Mutational analysis of a minibinder against a bacterial DUF4125 family protein

Target, DUF4125 family protein: MDRKQLLEKIIAREAAMFIAVKASEPADCQEMLKTFYLMREMSHSVLAADTLTSYLQDLETAAAAGRNLMTEKYARMENLIPSLNENELIYKIVDIEREWLSEVHKKYPLTIAVEGGFTTYAVCELETYSDATLNLYYRDIFLAATQKRNLVEERYQYLYGNLGFKDLEEVEALAQKRAAVKE

Starting binder: MKKKKIPEKFEKLLEMAVFLLKFVSSKKSSEKESSSSSSHSALKFLLSMFGDPFISFLLLVKNLIFDEEEFKKFMKKFFGSNLYKLFLKLF

The two are predicted to dock like this:
Amino acid sequence: MDRKQLLEKIIAREAAMFIAVKASEPADCQEMLKTFYLMREMSHSVLAADTLTSYLQDLETAAAAGRNLMTEKYARMENLIPSLNENELIYKIVDIEREWLSEVHKKYPLTIAVEGGFTTYAVCELETYSDATLNLYYRDIFLAATQKRNLVEERYQYLYGNLGFKDLEEVEALAQKRAAVKE
Amino acid sequence: MKKKKIPEKFEKLLEMAVFLLKFVSSKKSSEKESSSSSSHSALKFLLSMFGDPFISFLLLVKNLIFDEEEFKKFMKKFFGSNLYKLFLKLF
Repeated sequence: MDRKQLLEKIIAREAAMFIAVKASEPADCQEMLKTFYLMREMSHSVLAADTLTSYLQDLETAAAAGRNLMTEKYARMENLIPSLNENELIYKIVDIEREWLSEVHKKYPLTIAVEGGFTTYAVCELETYSDATLNLYYRDIFLAATQKRNLVEERYQYLYGNLGFKDLEEVEALAQKRAAVKE
Repeated sequence: MKKKKIPEKFEKLLEMAVFLLKFVSSKKSSEKESSSSSSHSALKFLLSMFGDPFISFLLLVKNLIFDEEEFKKFMKKFFGSNLYKLFLKLF
């Protein structure tokens, strides 16, 4: 299965879980799903194929057990249930990603926010991953760090590229130019 | 406020921000902020589903499309005054 097919299957599973959470909400579900798809593609866009294969298995295992990882992630954000996974790799990954977000914010301050909720969101997201997937995720993070890559920056580049911008430099330049006109 | 024609990619950015914000305002049993914990839950739900890019979208909408007062009105359309202040302070 090629990488594009992996992403499509992953996001289809996640979308099914998201729709189940949204079942009692008003219409406009199609446009919300398009946004959800893009955000999940962005998130997964930087991961290696074997990491994605392992995460797809986590999603399939959860579905077979009648679990909804989107509901569980939200419940964790609200402290309504115990931690789903206490693997120390979660916190090592989040520490690296938090530093990367800070670096991206410094480079593109009018484009990329840094806010106090990142750590909580990132931890709750990674708690839904199996230990096998966390090992592969950490390998991907660590390899990128040794290559002087910033995967948070690469995620945002993916996102804004899909929205029709050339790159993050273009987005920031447009925002800076507009800010300079305003007094 | 009536806006001038904006480029298609800015319209797409604004469209995404509007759809994300509609989720918060679409809770039919709580169209008003009856308690702050309910309001925090809606924002945490969005953050849990869409992550930090949600906040960056709003920042960019503010910086590319609106001025400060226009952005405040835009956000209040979806959040109300109390939730808007909370959003800026807590997220």

All structures and effects on binding described here come from computational prediction, not from laboratory measurement.

(1) K44N, in helix 2 of the binder, is expected to greatly strengthen the complex relative to the starting design. Lys44 rests against target Glu78 without forming a salt bridge, whereas Asn44 hydrogen-bonds to it and also touches target Tyr74 and Met77. The shorter amide probably fits this site better, although binder Asp52 loses its hydrogen bond to target Tyr156. This design becomes the current lead.

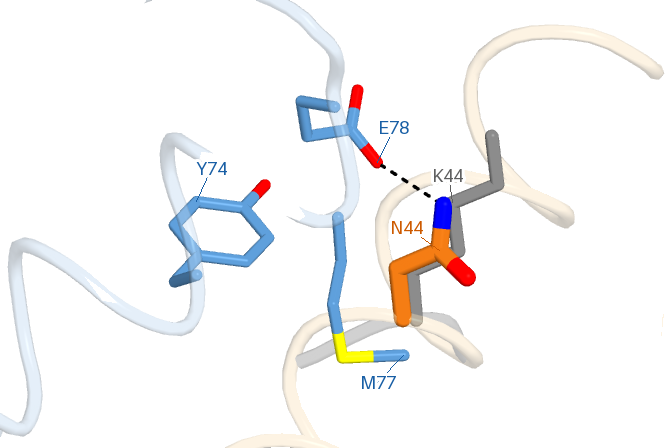
K44N beside target Tyr74, Met77 and Glu78, with the old side chain in gray, the new one in orange and target residues in blue. The close-ups each come from a single predicted structure, whose polar contacts are dashed; the discussion ignores those that don't recur across predictions.

(2) If G51F and S56D are made in the current lead, predicted binding falls steeply. Loop residue Gly51 only grazes target Tyr121, while Ser56 in helix 3 lies against target Ile112 and hydrogen-bonds to Tyr156 and the Ala113 backbone. No reliable pose emerges for the mutant. Added bulk in the loop or a charge in the serine's niche could be responsible, and neither mutation is kept.

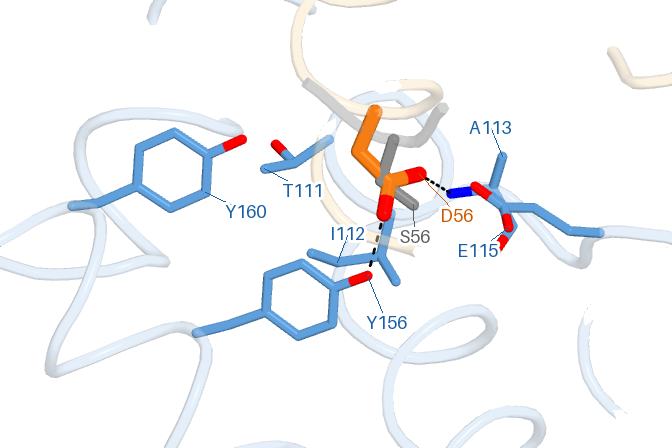
S56D with target Ile112, Ala113 and Tyr156.

(3) The prediction for M16L with F19I, both in helix 1, is essentially no change. Leu16 retains target Thr35 and Leu163 but does not reach Leu38 and Met39 as methionine does. Ile19 keeps the phenylalanine's contact with target Glu31 and adds Met32. The two effects may offset each other, and the current lead stands.

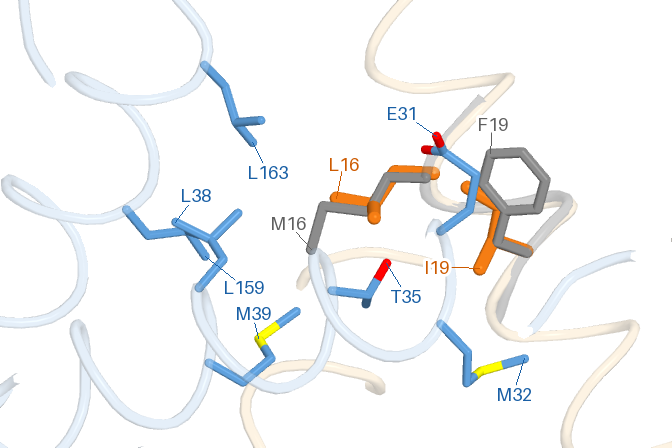
M16L and F19I with target Glu31, Met32, Thr35, Leu38, Met39 and Leu163.

(4) Incorporating K9R and D52P is predicted to reduce affinity. In helix 1, Arg9 reproduces the lysine's contact with target Phe165 and its salt bridge to Glu170. At the start of helix 3, Pro52 keeps the aspartate's contact with target Phe118 and adds Glu115 and Tyr121, but binder Ser56 leaves target Ile112. A second proline beside binder Pro53 may constrain the backbone unfavorably. The pair is discarded.

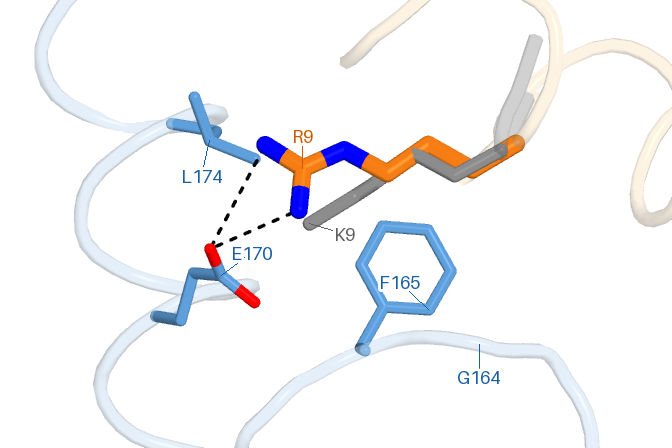
K9R with target Gly164, Phe165, Glu170 and Leu174.

(5) Carrying S48A and D52P, the binder is predicted to bind less well than the current lead. In helix 2, Ala48 preserves the serine's backbone hydrogen bond to target Lys73 and its contact with Tyr74, but no longer nestles against Lys73. Pro52 again adds target Tyr121, and binder Ser56 again loses target Ile112. That recurrence casts suspicion on the proline without isolating it. Neither mutation is retained.

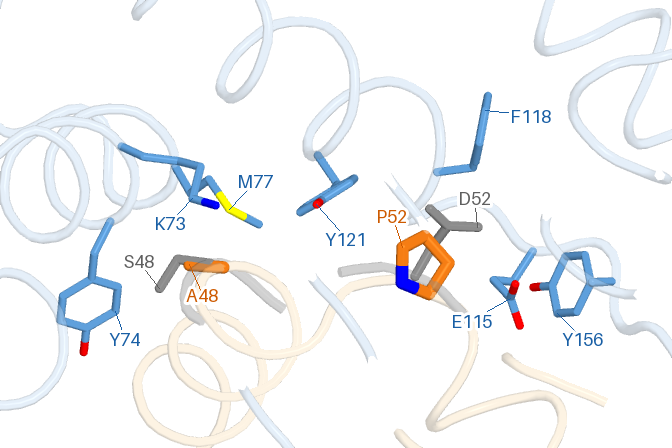
S48A and D52P with target Lys73, Tyr74, Phe118 and Tyr121.

(6) Put simply, F23S with I65D makes the modelled binder hold the target far less tightly. Phe23 in helix 1 contacts target Phe18, Lys22 and Met32, whereas serine has no lasting partner. At the end of helix 3, Asp65 touches target Lys182 but lacks the isoleucine's backbone hydrogen bond to Arg178. The pose shifts, plausibly because two hydrophobic side chains become polar, and the design is dropped.

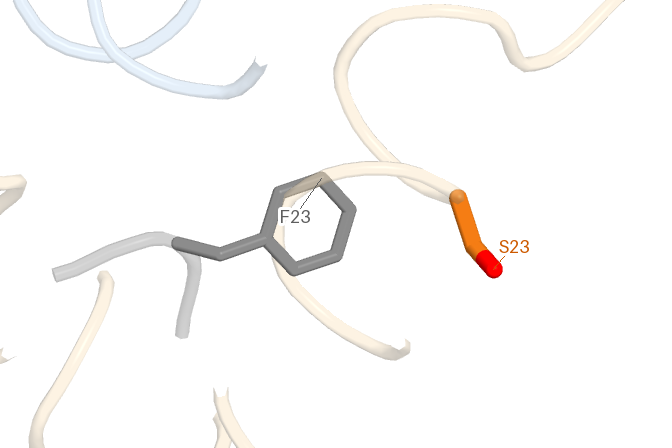
F23S, with the old binder laid onto the new pose and no target residue near enough to draw.

(7) K9R with S48A is expected to leave the complex about as strong as that of the current lead. Arg9 keeps target Phe165 and the Glu170 salt bridge, and Ala48 keeps the serine's contacts with target Lys73 and Tyr74. This conservation is consistent with the outcome, though opposing effects could be hidden within the pair. The current lead is unchanged.

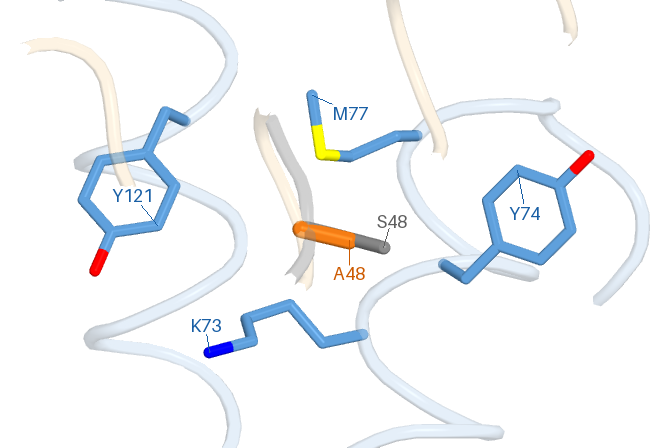
S48A with target Lys73, Tyr74, Met77 and Tyr121.

(8) If K22E and D52P are introduced, computed binding drops sharply. Binder Lys22 in helix 1 forms a salt bridge with target Asp28, while glutamate, matching that residue's charge, makes no stable contact. Pro52 adds target Tyr121 as before, and binder Lys9 loses target Phe165 and Glu170. Losing both salt bridges may deepen any cost of the proline. Both mutations are set aside.

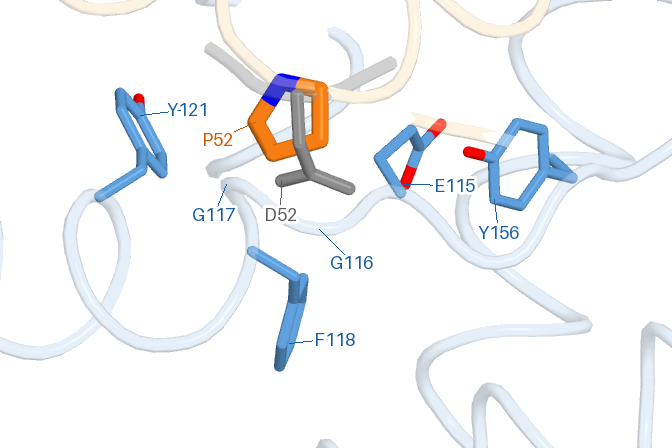
D52P with target Glu115, Phe118 and Tyr121.

(9) The computed result for F23V with L90A is a loss of binding. Val23 only brushes target Met32, giving up the ring's contacts with Phe18 and Lys22. In helix 5, Ala90 loses the leucine's contact with target Gly116 and just reaches Glu115. Both side chains remain nonpolar, so reduced size is a likely cause, at either site or both. The current lead is kept.

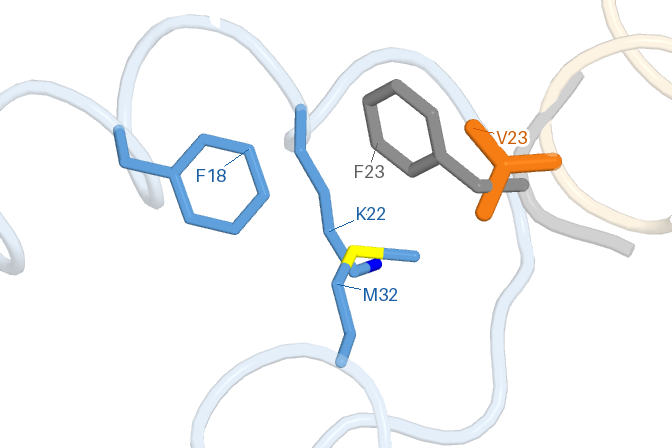
F23V with target Phe18, Lys22 and Met32.

(10) Incorporating F66Y, in the loop after helix 3, is predicted to reduce affinity substantially. Both residues hydrogen-bond to target Arg178 through the backbone, so the added hydroxyl gains no target partner. Binder Met16 loses target Leu163, but the contacts do not explain so large an effect. Phe66 stays.

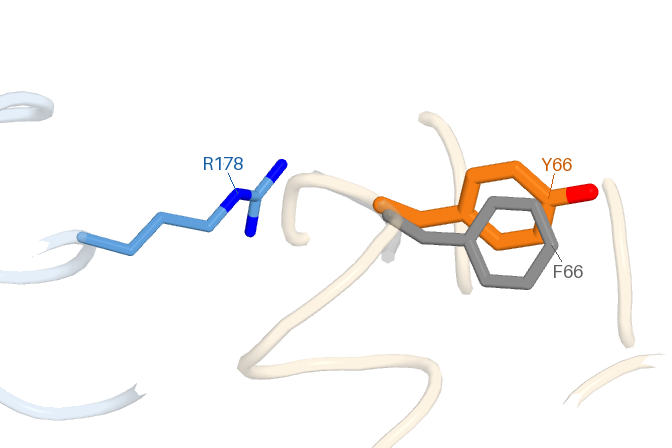
F66Y with target Arg178.

(11) Carrying S48A alone, the binder is predicted to bind far worse than the current lead. Ala48 retains the serine's contacts with target Lys73 and Tyr74, while Tyr74 loses binder Asn44 and gains a backbone hydrogen bond from binder Ser41. These small changes hardly account for the drop. Since the same mutation is tolerated alongside K9R in design 7, its effect appears to depend on context. Ser48 is retained.

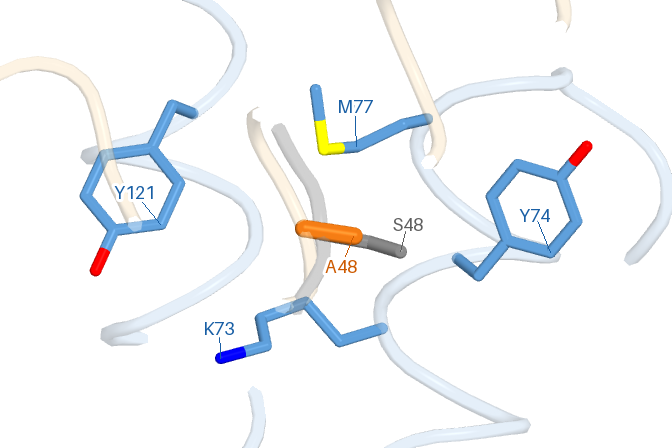
S48A with target Lys73, Tyr74, Met77 and Tyr121.

(12) In short, L59K makes the modelled binder grip the target much less tightly. Leu59 in helix 3 lies against target Leu110 and Ala113, whereas lysine scarcely reaches Ala113. Helix 1 contacts also change, with binder Lys9 losing target Phe165 and Glu170 and binder Phe10 losing target Leu174. A charged side chain probably suits this nonpolar patch poorly, and the mutation is dropped.

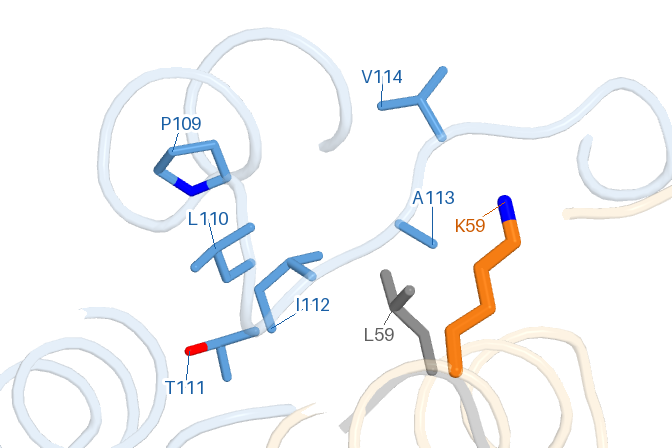
L59K with target Leu110, Ala113 and neighboring loop residues.

(13) E70R with L90A is expected to weaken the complex greatly. Binder position 70, in helix 4, has no persistent target contact as either residue. Ala90 again loses target Gly116 and only skims Val114 and Glu115. That lost packing may contribute, but the charge reversal could also act indirectly through the binder's fold. Neither mutation is carried forward.

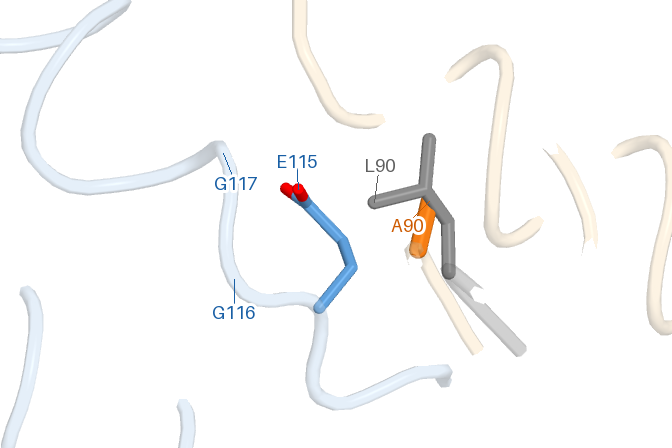
L90A with target Glu115, Gly116 and Gly117.

(14) If L13W is made in helix 1, predicted binding declines steeply. Leu13 contacts target Tyr160 and Phe165, whereas tryptophan lies against Thr35, Leu38, Met39 and Leu163. Binder Lys9 also loses target Phe165 and the Glu170 salt bridge. The indole may be too large for the leucine's site and displace the helix, so its new contacts bring no net benefit. Leu13 stays.

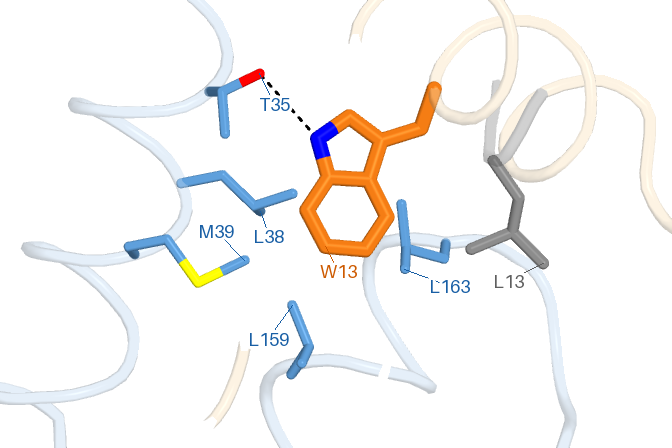
L13W with target Thr35, Leu38, Met39 and Leu163, the old binder laid onto the new pose.

(15) The prediction for K9R with F19I is a gain in binding. Arg9 preserves the contact with target Phe165 and the Glu170 salt bridge, and Ile19 adds target Met32 to Glu31. Binder Leu13 gains target Leu163, while binder Phe23 loses target Lys22. Helix 1 may seat better, with Met16 present here unlike in design 3, but neither mutation is tested alone. Both join K44N in the new current lead.

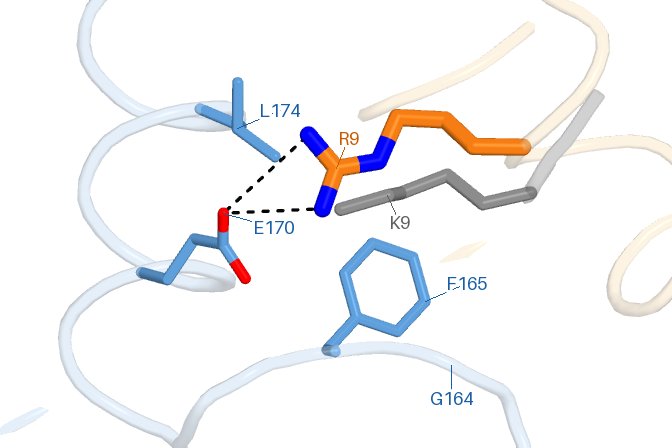
K9R with target Gly164, Phe165, Glu170 and Leu174.

(16) Incorporating L90E is predicted to lower affinity sharply. Leu90 rests on target Glu115 and Gly116, whereas glutamate loses Gly116 and places a negative charge next to Glu115. Binder Met16 also loses target Thr35 and Met39. Repulsion and reduced packing are plausible causes, and the latter also fits both L90A designs. The mutation is not kept.

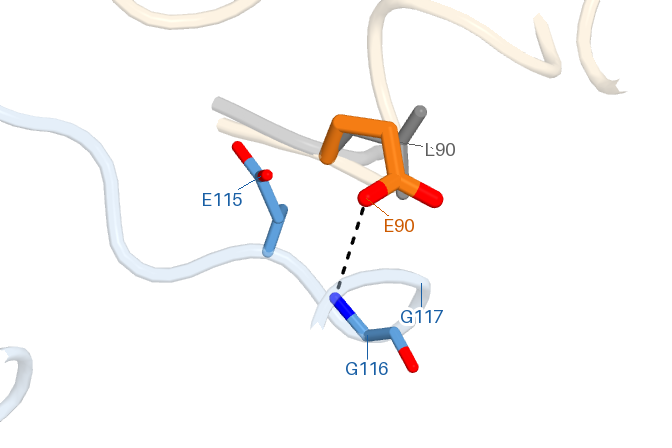
L90E with target Glu115, Gly116 and Gly117.

(17) Carrying F50K, the binder is expected to bind far worse than the current lead. Phe50, at the end of helix 2, sits against target Phe18, Thr35 and Phe36. Lys50 lies elsewhere, touching target Glu125, hydrogen-bonding to Tyr137 and approaching the like-charged Arg155. The largely aromatic site probably cannot accommodate a charge, and the new contacts do not appear to compensate. Phe50 is retained.

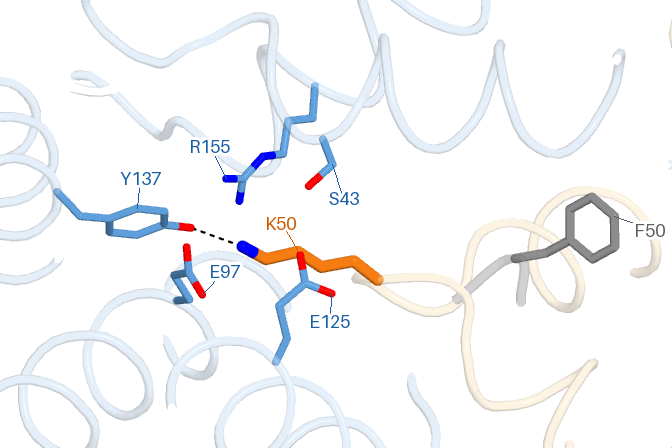
F50K with target Glu125, Tyr137 and Arg155, the old binder laid onto the new pose.

(18) Put simply, L59K, now made in the lead from design 15, leaves the modelled binder much more loosely attached. Lysine trades the leucine's contacts with target Leu110 and Ala113 for a salt bridge to Glu115. Binder Phe10, Met16 and Ile19 also lose contacts. As in design 12, nonpolar packing seems to matter here, even when the charge finds a partner. The mutation is discarded.

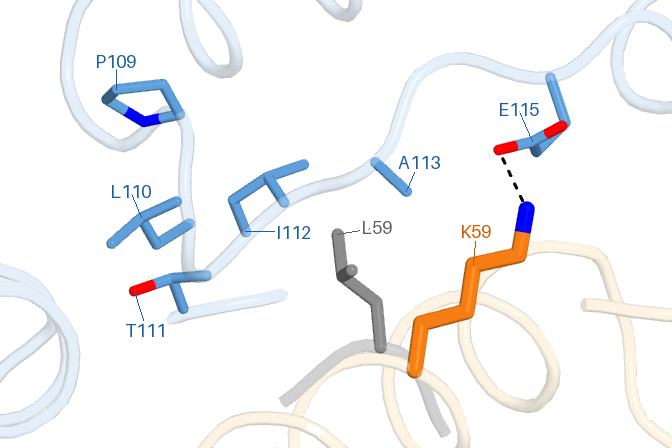
L59K with target Leu110, Ala113 and Glu115.

The best design overall is design 15, which carries K9R, F19I and K44N. Its interface is modelled with confidence, and it is predicted to bind far better than the starting binder.

Final binder: MKKKKIPERFEKLLEMAVILLKFVSSKKSSEKESSSSSSHSALNFLLSMFGDPFISFLLLVKNLIFDEEEFKKFMKKFFGSNLYKLFLKLF

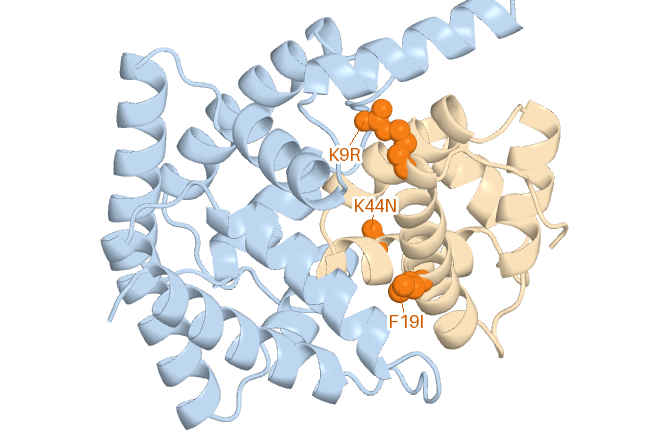
The final complex, with the target in pale blue, the binder in pale orange and the side chains that differ from the start as orange spheres.

For this target, the predictions favor well-fitting hydrophobic side chains at the main packing sites. Binder Phe50 meets target Phe18 and Phe36, Leu59 meets Leu110 and Ala113, Leu13 meets Leu163 and Phe165, and Leu90 meets Glu115 and Gly116. Binder Phe23 against target Phe18 and Met32 also appears useful, although it is only mutated in pairs.

Among polar positions, the clearest predicted preference is for asparagine over lysine at binder position 44, hydrogen-bonding to target Glu78. The best model also pairs a positive side chain at binder position 9 with target Glu170, with arginine favored there in combination with Ile19. It retains the hydrogen-bonding Ser56 and backbone hydrogen bonds from binder residues 63 to 66 to target Arg178.

The predictions disfavor lysine at binder positions 50 and 59, glutamate at 90 and tryptophan at 13. For less clear reasons, they also disfavor tyrosine at 66 and, on its own, alanine at 48. Every pair that introduces Pro52, shrinks Phe23 or Leu90, or reverses the charge of binder Lys22 also fares worse. New contacts, even a salt bridge, are not predicted to help when they displace the hydrophobic packing at these sites.